Side-chain choices in a minibinder against ComK

The target is the competence protein ComK from Ectobacillus, possibly a single domain of it: MKLTEYQICEYTIAFLPYAHPLYQTKILDTRGVFYSERTCKQLLDDACIRTGASYQGKREAIKRLLHIQRNLPIPLCWKRNICPIPSTSPNKWDCIWYCYAHVREVQAHGKKTLLRFTNGEELLLDCSPYYTKQQLQRAARILTHFQLCST

The starting design is a 64-residue minibinder: SLLQKLKRRFKKMGYTVESAEHKQEGDKIILFITFKRKDGTKLIFVIEWKDQKPKVLSVEEKEN

The site is a target loop, Y18, A19, H20, P21, L22 and Y23, with the flanking strand residues P17 and Q24, plus W93 from another loop. The binder meets it with its first helix and its sheet. All structures and binding outcomes here are computer predictions, not measurements. Each mutant is compared with the parent sequence, the best design up to that point, and every substitution is in the binder.

We begin with F45→N/V59→N, in strands 3 and 4, where both original side chains rest against target P21. This mutant's predicted binding outperforms that of the parent sequence. N45 still touches P21, while N59 hydrogen-bonds to the backbone of target A19 and lies against H20 and P21. Binder M13 also gains contact with target P17 and A19. An amide can satisfy exposed loop backbone as valine cannot, which may explain the gain, although neither substitution is tested alone. Both are carried forward.

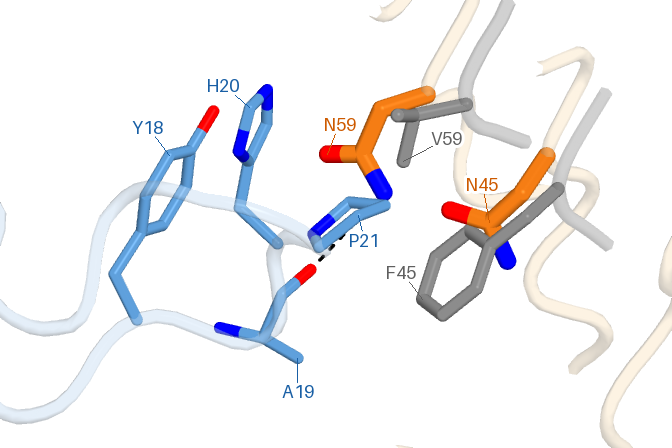
V59→N and F45→N beside target Y18, A19, H20 and P21, with old side chains gray, new ones orange and target residues blue. Throughout, dashed lines are the polar contacts of just the one model drawn; some don't hold up in repeat predictions, and the text doesn't count them.

Q4→N/G14→E changes a residue in helix 1 and another in the following loop, neither in steady contact with the target. With this pair, the binder is expected to rank far below the parent sequence. It has no dependable placement on the target, so contacts cannot explain the drop or assign it to either substitution.

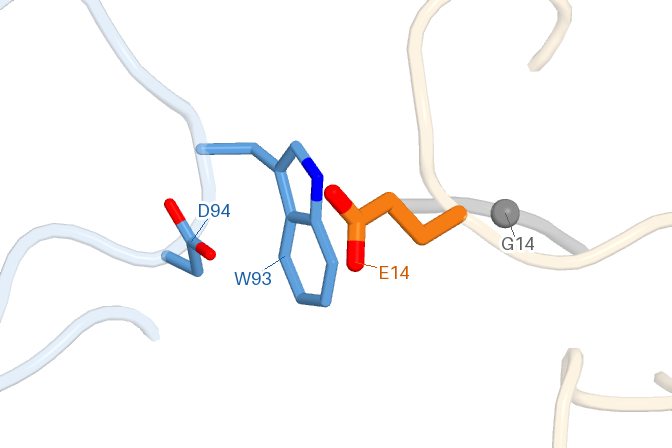
G14→E near target W93 and D94, with the mutant overlaid on the parent's pose.

R9→Q/N59→R alters two hydrogen-bonding residues. R9, in helix 1, bonds to the backbone of target H20 and leans on Q24, while N59 bonds to the backbone of target A19. The pair makes computed binding much weaker, and no clear binding mode emerges. Glutamine may be too short to do the job of R9, or arginine too long for position 59.

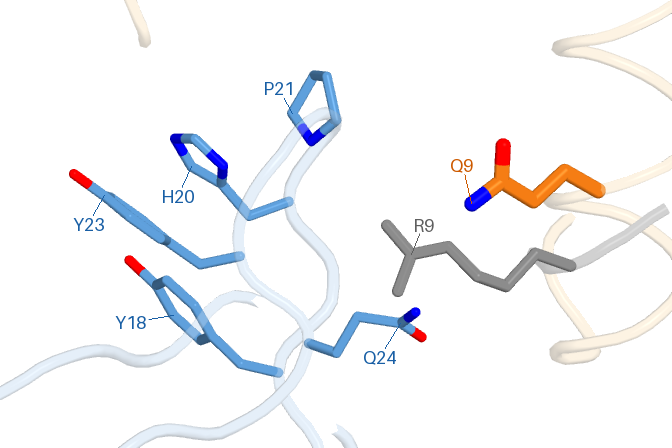
R9→Q overlaid on the parent's pose, beside target Y18, H20, P21, Y23 and Q24.

V17→L enlarges a strand 1 residue that has no lasting contact with the target. The mutant's modelled binding falls far short of the parent sequence's, and its position on the target is uncertain. The interface contacts offer no explanation.

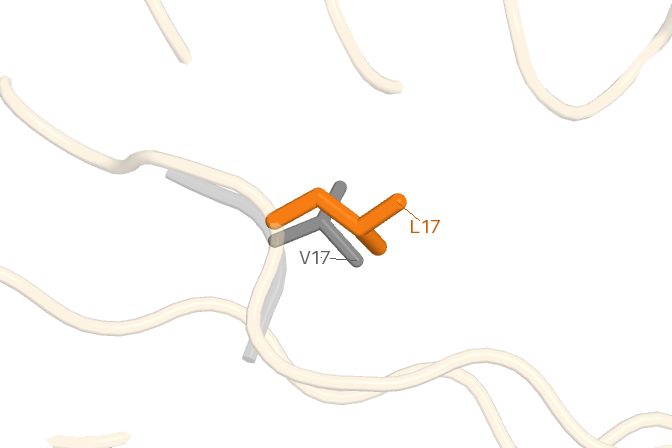
V17→L overlaid on the parent's pose, with no target residue near enough to draw.

In L6→Y/R37→G/N59→F, the outgoing helix residue L6 touches target P21, R37 in strand 2 lies against target W93, and N59 bonds to target A19. The mutant is predicted to rank far beneath the parent sequence, with no trustworthy docked arrangement. Any of the three could contribute: tyrosine may crowd the proline, glycine leaves no side chain to meet the tryptophan, and a phenyl ring cannot replace the amide's hydrogen bond.

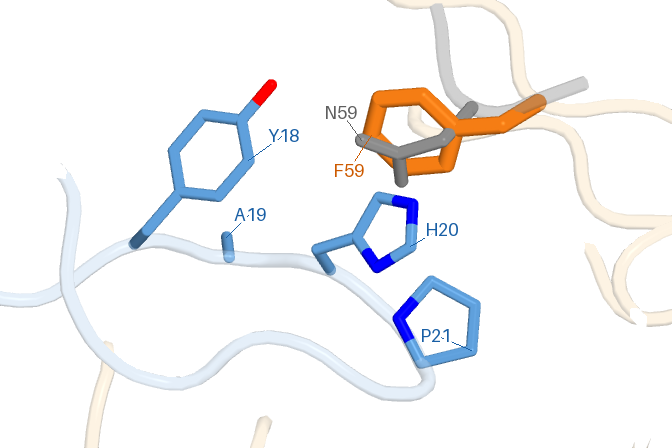
N59→F beside target Y18, A19, H20 and P21.

V17→L/E21→D/E63→P combines two strand 1 changes with one in the C-terminal loop. None of the old residues engages the target consistently. Together, the substitutions make predicted binding stronger, and all three join the parent sequence. The new residues make no steady target contact either, so the effect is presumably indirect, perhaps through the binder's fold. Notice that V17→L fares very poorly alone: a substitution's result can depend on its company.

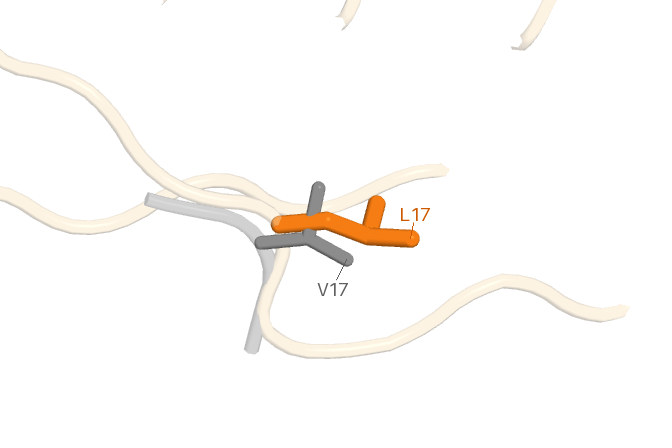
V17→L, with no target residue within drawing distance.

Now consider R9→Y/I47→M. In the current parent sequence, R9 hydrogen-bonds to the target backbone at Y18, H20, P21 and Y23, and I47 in strand 3 touches P21. In the calculation, this mutant greatly underperforms the parent sequence and finds no definite seat. A likely reason is that tyrosine's hydroxyl cannot reproduce the spread of hydrogen-bond donors on arginine, though the methionine may also matter.

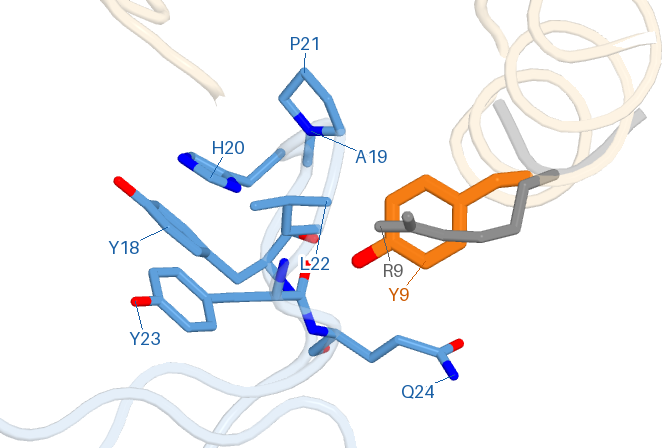
R9→Y overlaid on the parent's pose, along target Y18 through Q24.

N59→Q adds a methylene to the amide side chain that bonds to target A19 and touches H20 and P21. With it, the binder is expected to rank below the parent sequence. Q59 keeps the A19 bond and the H20 contact but leaves P21, and binder R9 loses its bond to target Y18. The longer side chain seems to disturb the fit around the loop even though its chemistry is unchanged.

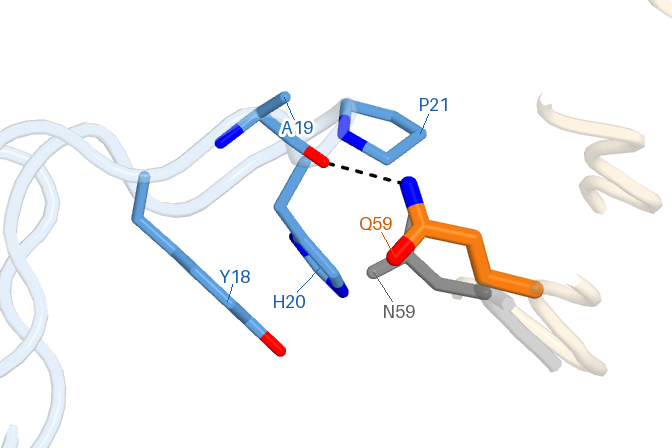
N59→Q beside target Y18, A19, H20 and P21.

V56→L/N59→K lies wholly in strand 4, where V56 nestles against target H20, P21 and L22, and N59 bonds to target A19. The pair makes modelled binding far weaker and leaves the complex poorly defined. Both replacements are longer and may not fit so close to the loop, and lysine also puts a charge where a neutral amide sat.

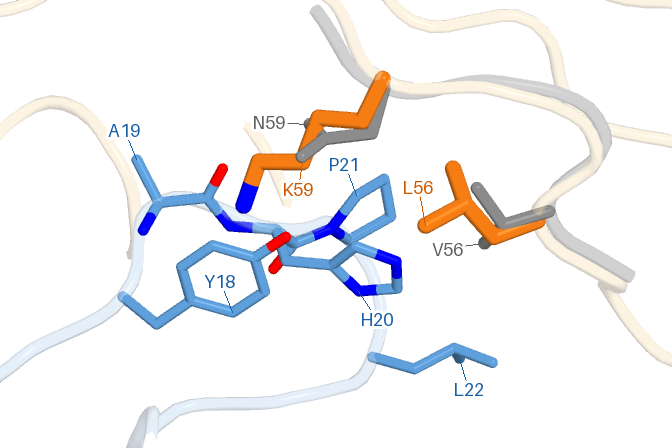
N59→K and V56→L overlaid on the parent's pose, beside target Y18 through L22.

F10→T/M13→E/N45→F changes two helix residues and restores the original residue at 45. F10 covers target A19, H20 and P21, M13 meets target P17, A19 and W93, and N45 touches target P21. Predicted binding trails that of the parent sequence by a wide margin, with no reliable geometry to inspect. A small polar residue and a charged one plausibly strip the helix of nonpolar surface it needs, but the three effects cannot be separated.

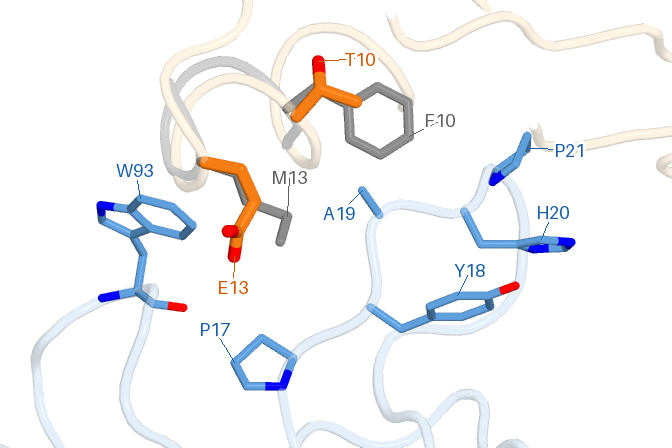
M13→E and F10→T overlaid on the parent's pose, with target P17 through P21 and W93.

F10→V/R37→Y replaces the same ring over target A19, H20 and P21, along with the arginine beside target W93. This binder is computed to rank far below the parent sequence, and its placement is unresolved. Valine is nonpolar, but it is smaller than phenylalanine and less suited to a helix, so it may leave a gap. The change at 37 could add to the loss.

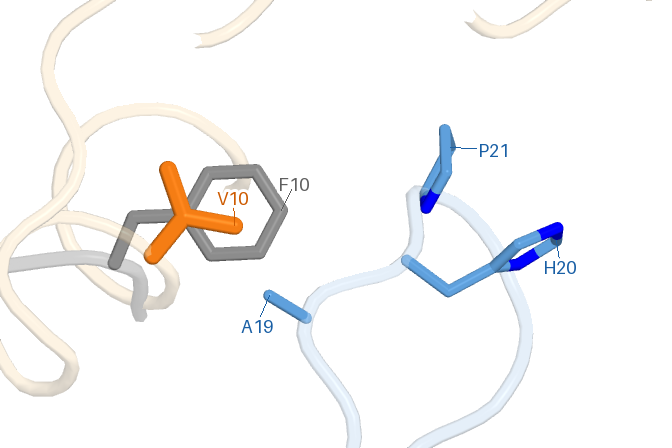
F10→V beside target A19, H20 and P21.

L43→M exchanges a strand 3 leucine that sits against target A19. The substitution makes predicted binding weaker. M43 only grazes A19, and binder R9 loses its bond to the backbone of target Y18. Branched leucine probably fills the space next to the small alanine better than flexible, unbranched methionine does.

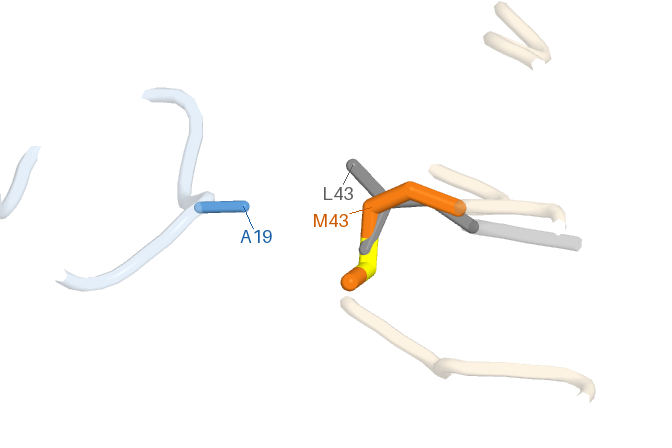
L43→M beside target A19.

R9→Y/F10→M/L43→F changes the arginine that bonds to the target loop's backbone, the ring over target A19, H20 and P21, and the leucine against A19. The mutant's expected binding badly underperforms that of the parent sequence, and no convincing complex results. Lost arginine hydrogen bonds and reshaped packing around A19 are both reasonable suspects.

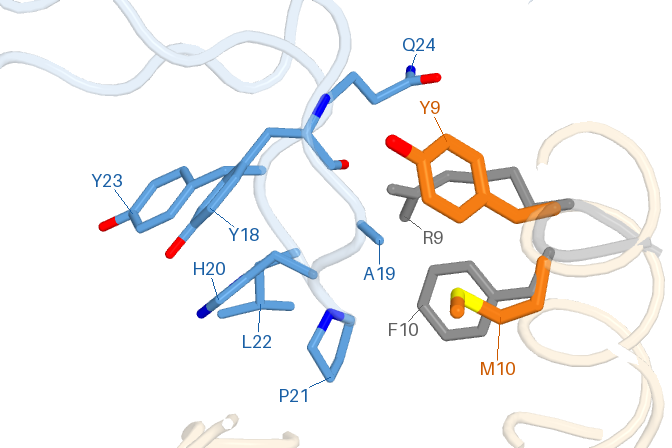
R9→Y and F10→M overlaid on the parent's pose, along target Y18 through Q24.

G14→E, now by itself, replaces the loop glycine, which has no regular contact with the target. With it, the binder is predicted to rank above the parent sequence, and the substitution is kept. E14 lies against target W93 and hydrogen-bonds to it. A carboxylate can accept a bond from the indole NH, which probably secures this edge of the site. The earlier drop with Q4→N/G14→E may therefore reflect Q4→N or the different parent sequence.

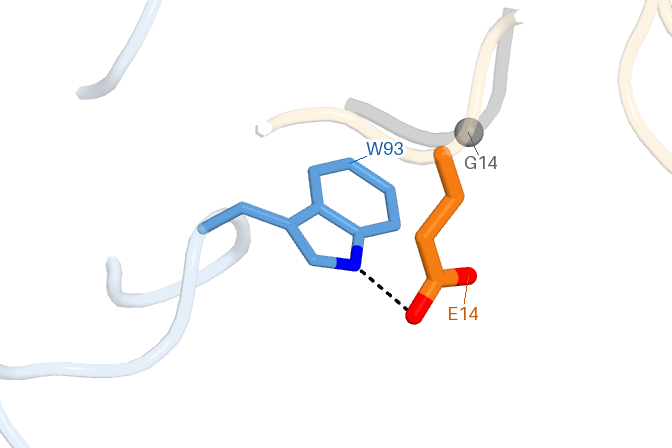
G14→E beside target W93.

I47→L swaps the strand 3 isoleucine touching target P21 for its isomer. This leaves computed binding about the same. L47 also touches P21, suggesting that either aliphatic shape serves here. The parent sequence retains I47.

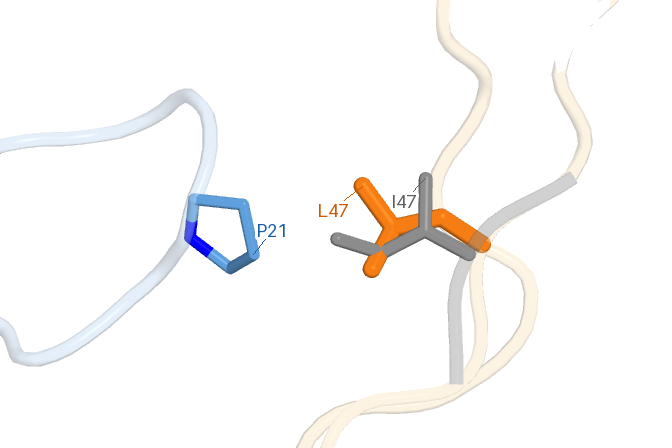
I47→L beside target P21.

Y15→D replaces a loop tyrosine that only brushes target A19. The mutant's predicted binding lags far behind the parent sequence's, and its orientation is unclear. So faint a contact does not explain so large a loss. The tyrosine may instead support the binder's own structure.

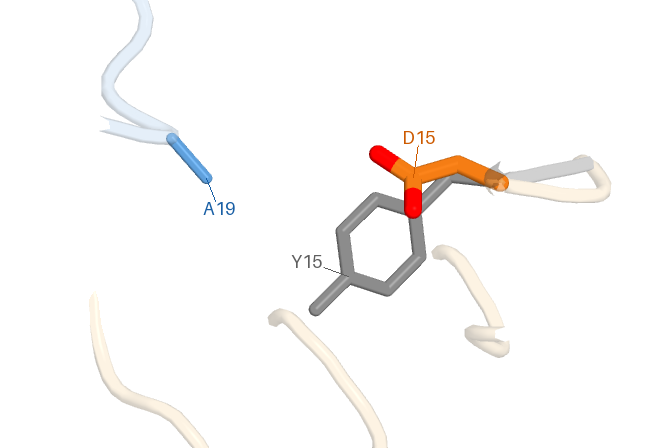
Y15→D overlaid on the parent's pose, beside target A19.

Y15→F/P54→I removes the hydroxyl from that tyrosine near target A19 and replaces the strand 4 proline resting on target L22. The binder is expected to rank far below the parent sequence, again without a well-defined complex. The hydroxyl, the proline's rigid shape or both may be needed, and this pair cannot tell us which.

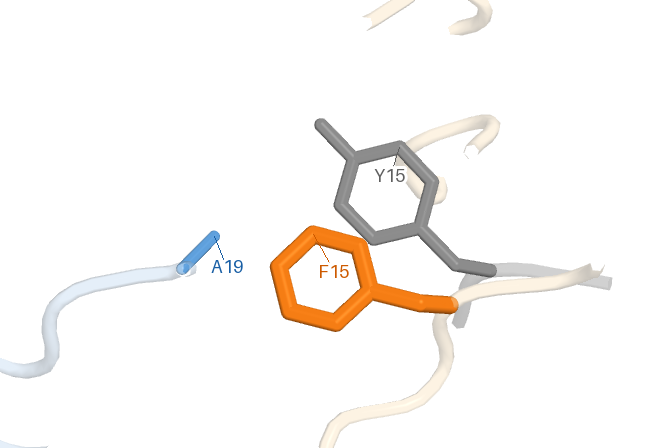
Y15→F overlaid on the parent's pose, beside target A19.

The best design overall carries G14→E/V17→L/E21→D/F45→N/V59→N/E63→P. Its predicted binding is far better than that of the starting design, and its interface is modelled with confidence. Its sequence is: SLLQKLKRRFKKMEYTLESADHKQEGDKIILFITFKRKDGTKLINVIEWKDQKPKVLSNEEKPN

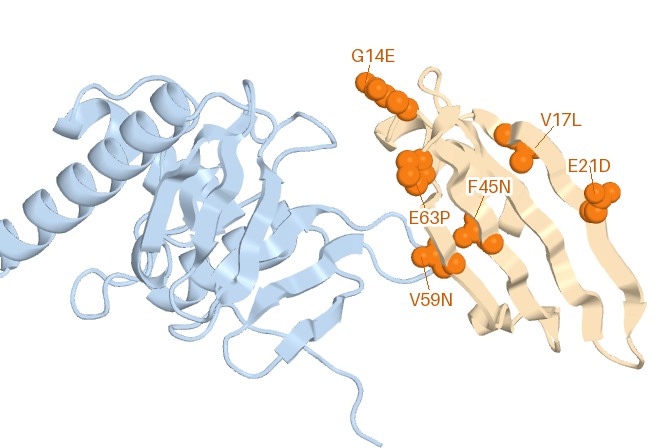
The whole final complex, with the target pale blue, the binder pale orange and side chains that differ from the start as orange spheres.

For this target, the predictions favor a binder that hydrogen-bonds to the loop backbone while fitting closely around its side chains. Binder R9 bonds to the backbone of target Y18, H20 and Y23, and a short amide at 59 bonds to that of target A19, with asparagine preferred to glutamine. Binder L6, F10, M13, L43, I47, P54 and V56 provide nonpolar packing along the target from P17 to L22. Position 43 prefers leucine to methionine, 47 accepts isoleucine or leucine, and 45 can meet target P21 with an asparagine. At target W93, the predictions favor a glutamate at binder position 14, alongside M13 and R37.

They argue against lengthening residue 59 and against aspartate at 15. Replacing binder L6, R9, F10, M13, R37, P54 or V56 also looks risky, although that evidence comes only from combined substitutions. Binder L17, D21 and P63 make no steady target contact and are best kept together, since their predicted benefit is seen only as a set.